Researcher: The target is a bacterial GIY-YIG nuclease family protein.

Target sequence: MEIRQVLECFAGEFGGIASKFHIRQLKVNEAATCSESYVANPGVYVFWKPNAVVKVGRHLTNARKRALEHIGANTGGTMADLVGLEEARLLLFSVIDPADRHWVAAVEIYLEFKLSPEVRSARLG

Starting binder: GREEVERLVARLVRELRAEGFSPENIRQAAPIAREFLEGGPDYRLVKATVISLLADSDELRMRVRDYTRRNQ

Predicted starting complex, target first:
Amino acid sequence: MEIRQVLECFAGEFGGIASKFHIRQLKVNEAATCSESYVANPGVYVFWKPNAVVKVGRHLTNARKRALEHIGANTGGTMADLVGLEEARLLLFSVIDPADRHWVAAVEIYLEFKLSPEVRSARLG
Amino acid sequence: GREEVERLVARLVRELRAEGFSPENIRQAAPIAREFLEGGPDYRLVKATVISLLADSDELRMRVRDYTRRNQ
Repeated sequence: MEIRQVLECFAGEFGGIASKFHIRQLKVNEAATCSESYVANPGVYVFWKPNAVVKVGRHLTNARKRALEHIGANTGGTMADLVGLEEARLLLFSVIDPADRHWVAAVEIYLEFKLSPEVRSARLG
Repeated sequence: GREEVERLVARLVRELRAEGFSPENIRQAAPIAREFLEGGPDYRLVKATVISLLADSDELRMRVRDYTRRNQ
């Protein structure tokens, strides 16, 4: 699964409300130091490595913070390894206005279903 | 249309009530479900999403997990 295909899955289902979201693609090893304002908004996070979606998740307050917690906790026994992988990416689908955070939940469920990540959501199974 | 959206909202309310969600949770869910149904997602995605948003406690999380597993 290529990043372009991940973005196309989002646009295909949520194109009518895509303007509510800001999409950021970060190197995993640079995610903690990114100063972009939307990274701390409610959002969906997608961990990607070449040919695989590793994890899909959400946080209804601060998407980057939750994504980094998975790195620190080594969720699934593998996520801490992403820091050392130069090609690994973190995609953040953040709502521009926090009042739209309920859409974050819809996006996460859809992407978890469509992308079949290697590390499954404990909330979604 | 609008009439179909309202039928689907009424269906969601009935199903959530039958599944044991509180009247307060269902009242909060209905306008959110309406917005989702108007925005493009189909009923199945909307119901799973609403259930996920309502699952802030361990009990509700277990119900969401069971529903999602059966409907994937």

Modeller: Every structure and effect on binding here is a computed prediction, presumably a reasonable guess, and none is measured.

Researcher: The first round edits the binder with P41D and T49A. Loop residue P41 rests on target W103, and T49, in helix 3, on target A105 and A106. What's the predicted effect on binding?

Modeller: Negative, strongly. The variant has no reliable placement, so its contacts are unknown. A charge beside tryptophan or a gap over the alanines could be responsible.

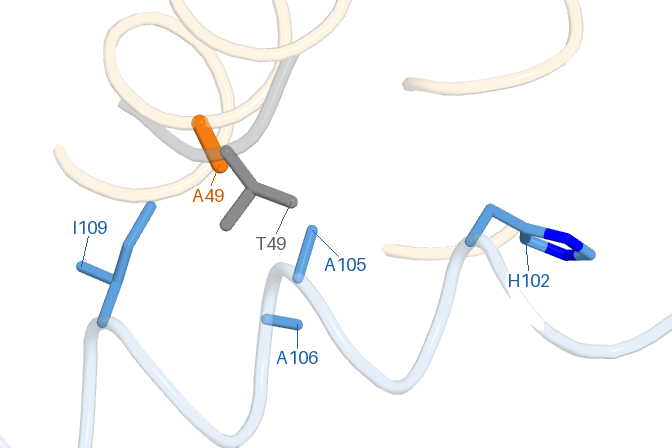
T49A overlaid on the earlier pose, with the old side chain gray, the new one orange and target H102, A105, A106 and I109 blue. Here and below, any dashes link polar atoms that lie close in one sampled model; some don't hold up in repeat predictions, and the text doesn't count them.

Researcher: Binder E35, in helix 2, hydrogen-bonds to target H102 and W103 and lies against that histidine, near the like charge of target D100. True or false: relative to the running best, E35I would favor binding.

Modeller: False; it is predicted to disfavor binding greatly. No dependable pose emerges. Isoleucine cannot make those hydrogen bonds, which probably matter more than relieving the repulsion.

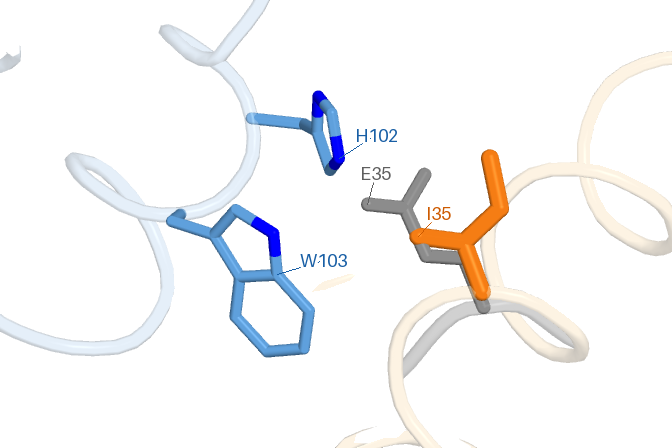
E35I beside target H102 and W103.

Researcher: G39, in binder helix 2, grazes target W103, while loop residue D42 has no stable contact. What would you anticipate from G39A with D42R?

Modeller: A predicted improvement, and both edits enter the running best. A39 settles against target W103, and R42 just reaches target E13. The added methyl may cover the ring and steady the helix, or the charge reversal may suit the glutamate; their shares can't be separated.

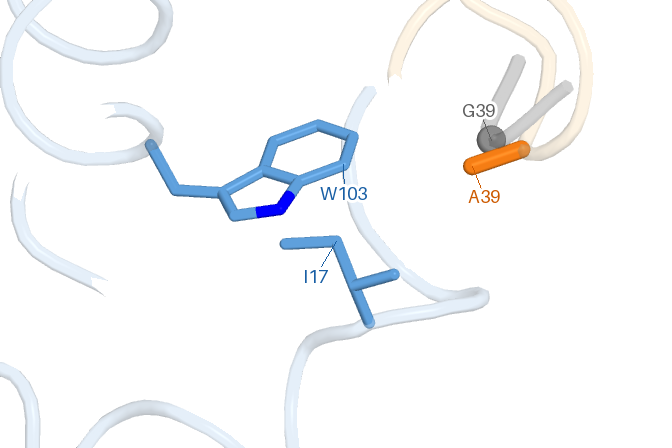
G39A with target I17 and W103.

Researcher: Binder A48, in helix 3, touches target I109; R69, in helix 4, has no lasting partner. Does the variant with A48V and R69E retain less affinity than the running best?

Modeller: No, its predicted affinity is about the same, and neither edit is kept. The pose moves, but V48 still meets target I109 and E69 stays free. The extra bulk seems to add little.

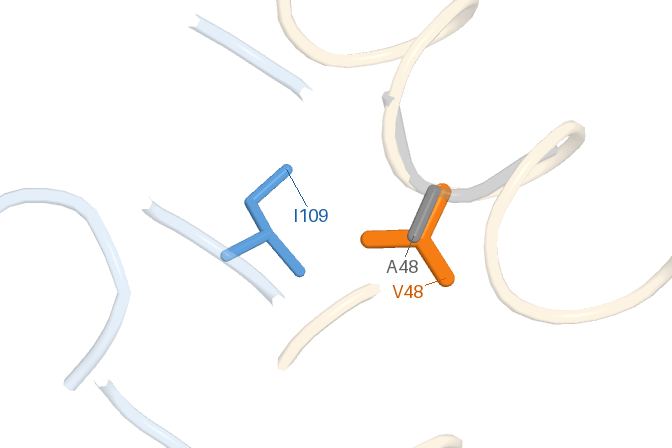
A48V next to target I109.

Researcher: E35M replaces the binder's hydrogen-bonding partner for target H102 and W103, and P41F replaces the proline on that tryptophan. What's their expected effect?

Modeller: Very negative. M35 lies against both rings without hydrogen bonds, and binder I32 leaves target H102. F41 spreads over target F14, W103 and A106, while binder R42 gains a salt bridge to target E13 and binder S52 a backbone hydrogen bond with target R58. These gains apparently cannot replace the glutamate's bonds, though F41 may also contribute to the loss.

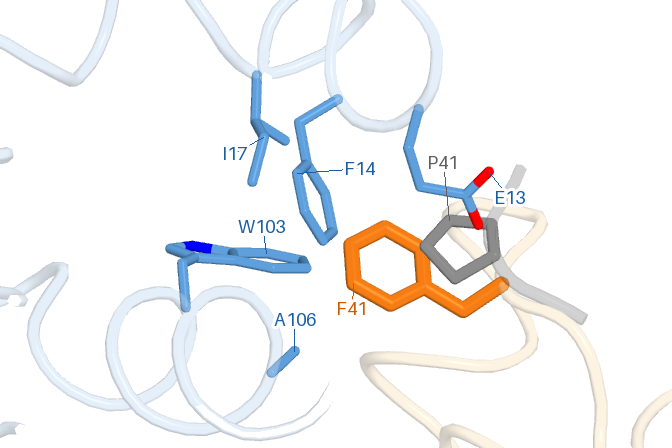
P41F among target E13, F14, I17, W103 and A106.

Researcher: True or false: R69T, at that helix 4 position with no regular target contact, would favor binding.

Modeller: False; modelled binding is essentially unaffected, and R69 stays. The binder shifts, but threonine finds no partner either, suggesting this side chain matters little to the interface.

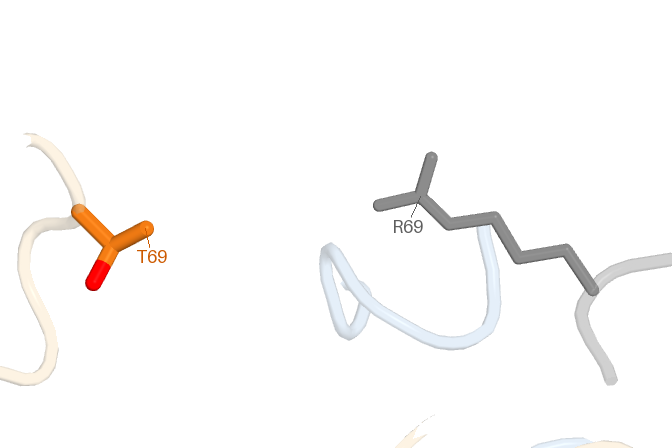
R69T, with the old binder overlaid on the new pose and no target residue near enough to draw.

Researcher: L53, in binder helix 3, nestles against target H102 and A105. What outcome would you anticipate for L53F?

Modeller: A steep predicted decline. Phenylalanine meets the same residues, and binder E35 adds packing against target W103, so the contacts don't explain it. Perhaps a rigid ring fits this space poorly.

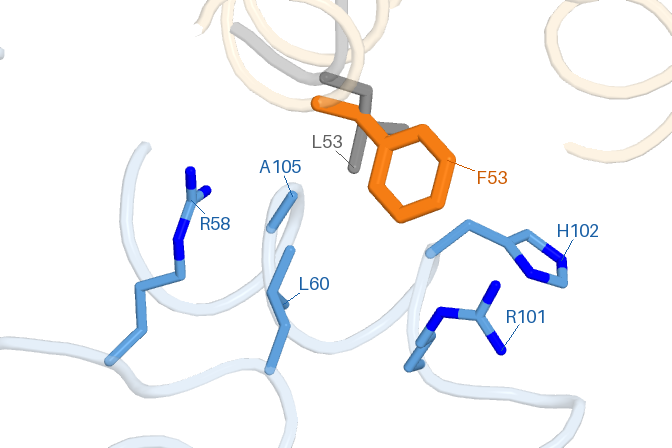
L53F with target R58, L60, R101, H102 and A105.

Researcher: F36, in binder helix 2, sits against target H102, W103 and A106. Does the F36Y variant retain less affinity?

Modeller: Yes, it is predicted to retain less. Tyrosine keeps those contacts and hydrogen-bonds to the backbone of target H102, while binder A48 leaves target I109. Burying the hydroxyl may cost more than its bond repays.

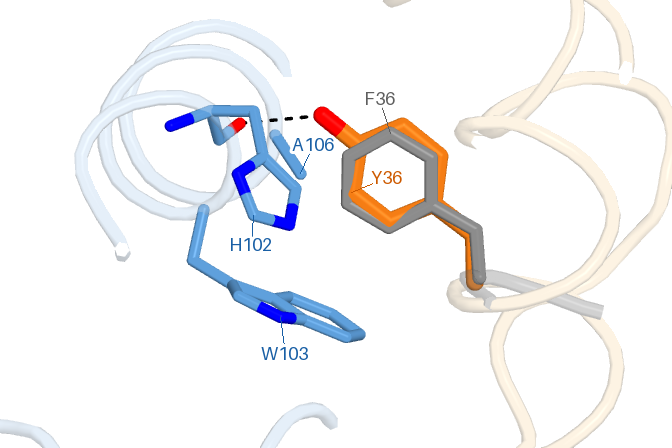
F36Y against target H102, W103 and A106.

Researcher: This round pairs E35S, at the glutamate bonded to target H102 and W103, with Y67F, at a helix 4 residue with no stable contact. The predicted effect?

Modeller: Negative, heavily so. S35 only brushes target H102, binder I32 loses its contact there, and F67 remains unengaged. Serine is probably too short to stand in for glutamate, although Y67F isn't tested separately.

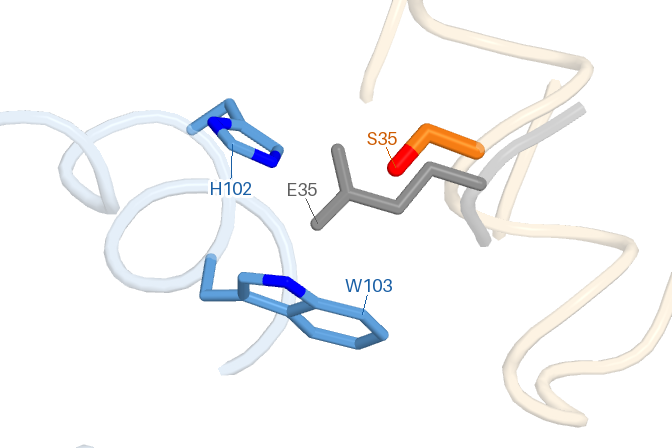
E35S near target H102 and W103.

Researcher: Binder S52, in helix 3, hydrogen-bonds to target R58, and T68, in helix 4, skims target L124. True or false: S52A with T68L would favor binding.

Modeller: False; the pair is expected to disfavor it sharply. A52 loses the bond and grazes target I109, while L68 meets target F113. In the altered pose, binder A48 leaves target I109, and binder R61 gains a salt bridge to target E108 and a hydrogen bond to target S121 but nears the positive target R58. The lost serine bond or that repulsion may outweigh the gains.

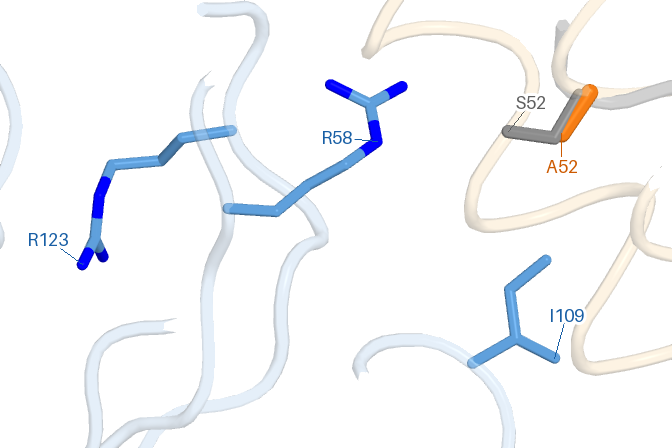
S52A with target R58, I109 and R123.

Researcher: What would you anticipate from E35L with R69L, replacing the binder's link to target H102 and W103 and its unpartnered helix 4 arginine?

Modeller: A large decline in predicted binding, with no trustworthy pose. Since binder position 69 tolerates other edits, the likelier cause is leucine's inability to hydrogen-bond at 35.

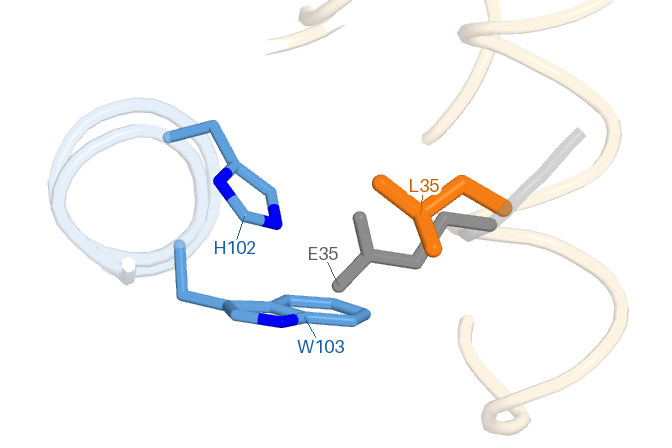
E35L beside target H102 and W103.

Researcher: Binder A29, in helix 2, has no consistent target contact, and V64, in helix 4, lightly touches target L124. Does the variant with A29I and V64Y retain less affinity?

Modeller: No, it is predicted to hold more, and both edits join the running best. Neither new side chain steadily touches the target, so contacts offer no explanation. One or both might improve the binder's internal packing.

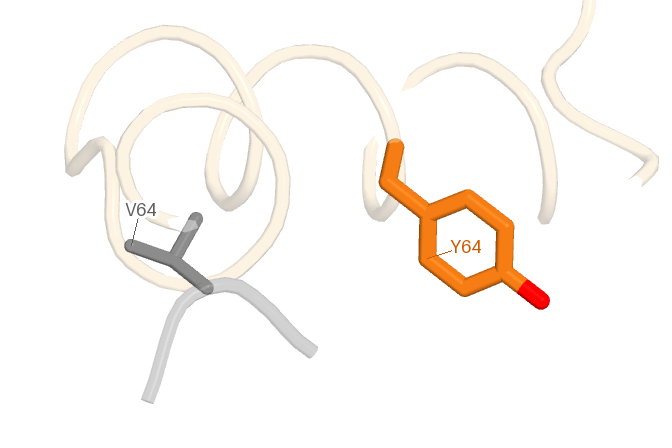
V64Y, with the old binder superposed on the new pose and no target residue within drawing range.

Researcher: E35W and F36W change the helix 2 neighbors that engage target H102 and W103, with F36 also reaching target A106. What's the expected effect?

Modeller: Strongly negative. The binder can't be placed with confidence. Two tryptophans probably crowd the target's rings, besides removing the glutamate's carboxylate.

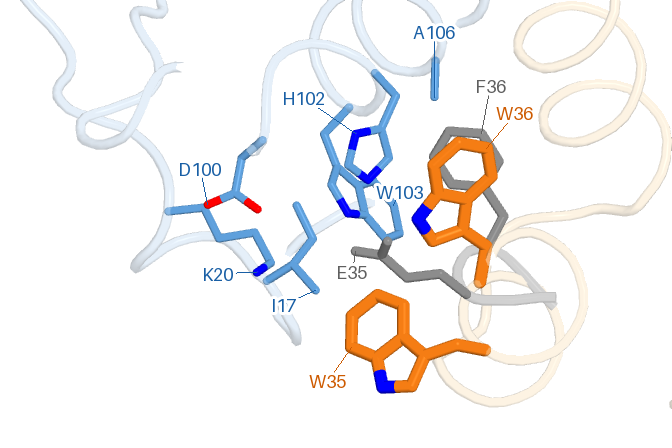
E35W and F36W overlaid on the earlier pose, with target residues including D100, H102, W103 and A106.

Researcher: Binder P41 leans on target W103, and binder T49 on target A105 and A106. True or false: P41I with T49V would favor binding.

Modeller: False; computed binding is about unchanged, so neither is carried forward. I41 adds target F14 to its contacts, and V49 adds target I109. But the pose moves, separating binder L45, A48 and L53 from target F14, I109 and H102, respectively. These modest nonpolar replacements seem to trade one set of contacts for another.

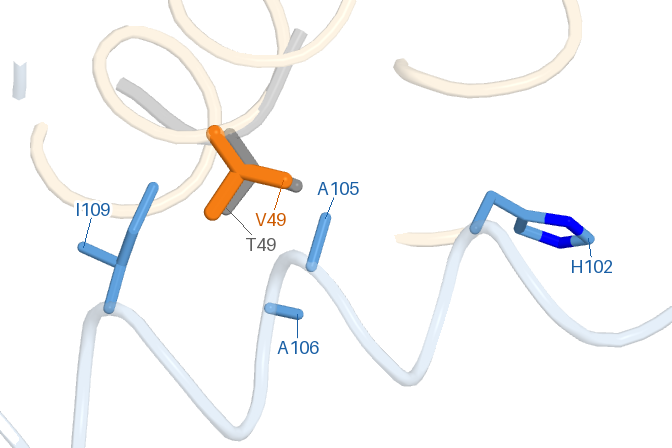
T49V with target H102, A105, A106 and I109.

Researcher: E35D shortens the binder acid that bonds to target H102 and W103. What outcome would you anticipate?

Modeller: A predicted decline, though milder than for the other variants at this position. Aspartate keeps both hydrogen bonds but no longer lies against target H102. This suggests the carboxylate does much of the work, while glutamate's extra methylene supplies reach and packing.

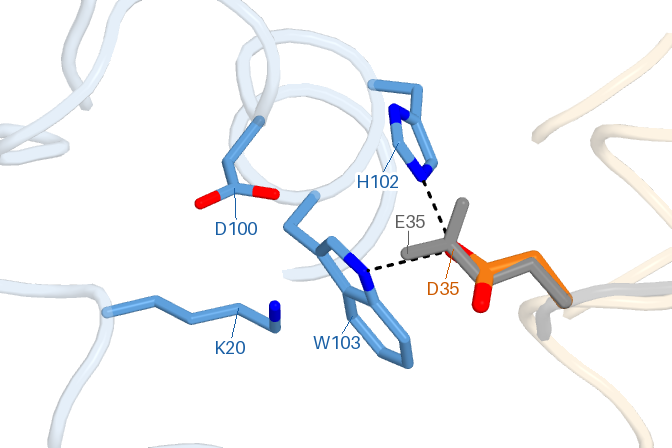
E35D with target K20, D100, H102 and W103.

Researcher: In binder helix 3, L45 covers target F14, I109 and Y110, and T49 covers target A105 and A106. Does the variant with L45R and T49N retain less affinity?

Modeller: Yes, far less in the prediction, and no reliable pose appears. A charge and an amide are likely poor partners for this largely nonpolar patch, though either edit could dominate.

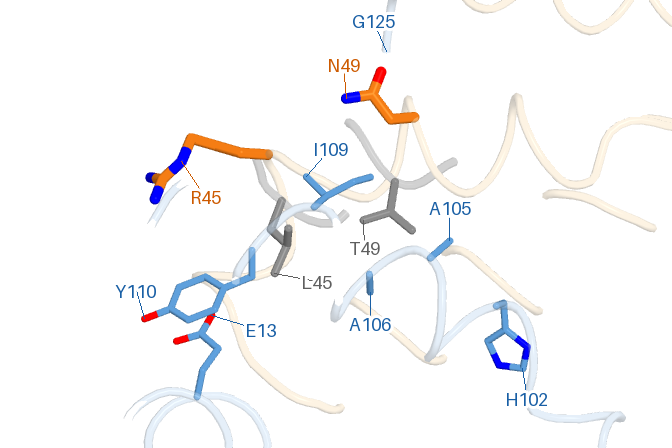
L45R and T49N with target residues including E13, A105, A106, I109 and Y110.

Researcher: S52Y replaces the small helix 3 residue that hydrogen-bonds to target R58. Its predicted effect?

Modeller: Negative, by a wide margin. Tyrosine still bonds to target R58 and presses against it and target A105 and I109. The binder shifts: its L45 reaches target E13, its A48 and L53 leave target I109 and H102, and its D56 loses a salt bridge to target R58. The ring may wedge helix 3 out of place.

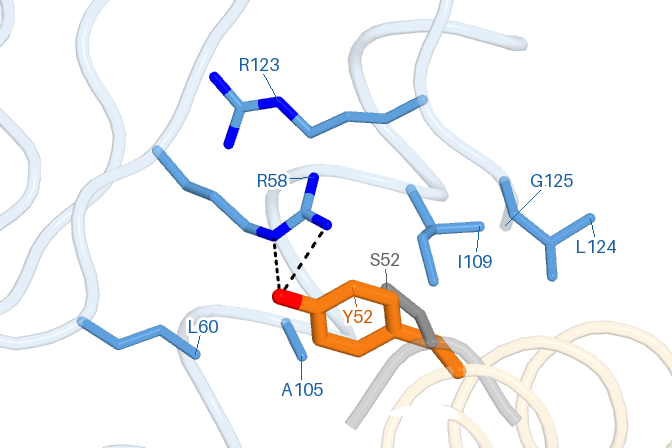
S52Y with target residues including R58, L60, A105 and I109.

Researcher: Binder I32, in helix 2, touches target H102, and binder F36 touches target H102, W103 and A106. True or false: I32V with F36Y would favor binding.

Modeller: False; it is predicted to disfavor binding. Both keep their partners, and Y36 again bonds to the backbone of target H102. As the pose moves, binder A48 and L53 lose target I109 and H102. F36Y also fares worse alone, so it may account for the decline.

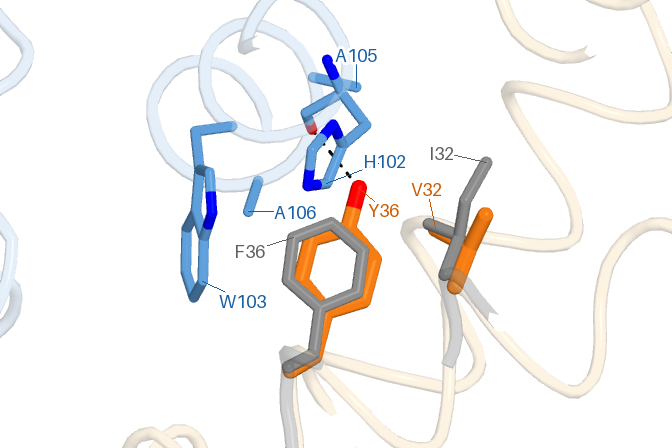
F36Y and I32V with target H102, W103, A105 and A106.

Researcher: R63, in binder helix 4, has no stable contact with the target. What would you anticipate from R63V?

Modeller: A large predicted improvement, and the edit is kept. V63 tucks against target R101 and H102 in a shifted pose. Binder E59 forms a salt bridge with target R58, and binder E59 and M62 both meet target L60. Binder E35 is no longer close to target D100, although binder A48 and L53 lose target I109 and H102. Replacing a long cation with a compact nonpolar group plausibly lets helix 4 approach the target's arginines.

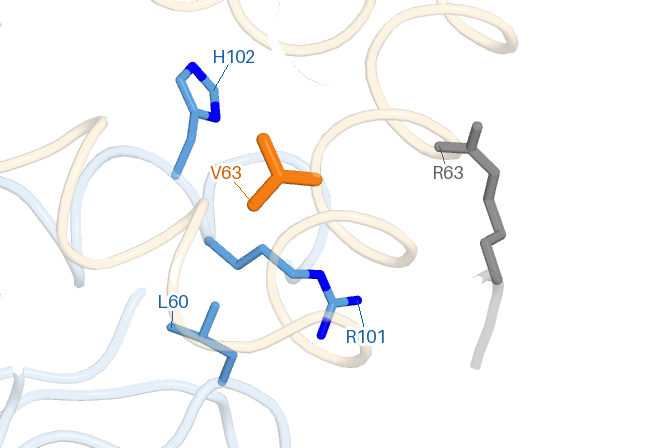
R63V, with the old binder overlaid on the new pose, beside target L60, R101 and H102.

Researcher: Which design is best overall?

Modeller: The one carrying A29I, G39A, D42R, R63V and V64Y. Its predicted binding is far better than the start's, and its interface is modelled with confidence.

Final sequence: GREEVERLVARLVRELRAEGFSPENIRQIAPIAREFLEAGPRYRLVKATVISLLADSDELRMVYRDYTRRNQ

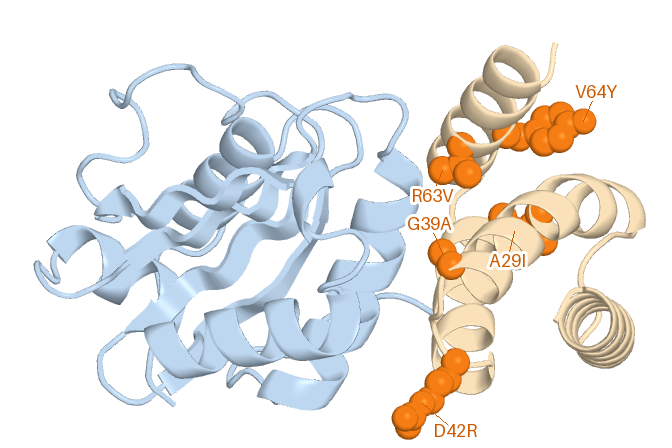
The whole final complex, with the target pale blue, the binder pale orange and side chains that differ from the start as orange spheres.

Researcher: So what does this target want from a binder?

Modeller: The predictions favor a close fit around target H102 and W103, supplied by binder I32, F36, A39 and P41, with phenylalanine preferred to tyrosine at 36. They favor glutamate at binder 35, which hydrogen-bonds to target H102 in the final complex; every variant replacing it fares worse.

On binder helix 3, they favor leucine at 45 over target F14, I109 and Y110, a compact branched residue at 49 over target A105 and A106, serine at 52 for target R58, and leucine at 53 against target A105. On helix 4, they favor a small nonpolar residue at 63, with binder M62 against target L60, T61 and R101, and binder E59 and D66 forming salt bridges to target R58 and R101.

They argue against aromatic bulk at binder 52 or 53, arginine at 63 and, less certainly because those edits come in pairs, charges at 41 or 45. Added contacts alone are a poor guide, since several variants gain them and still lose predicted affinity.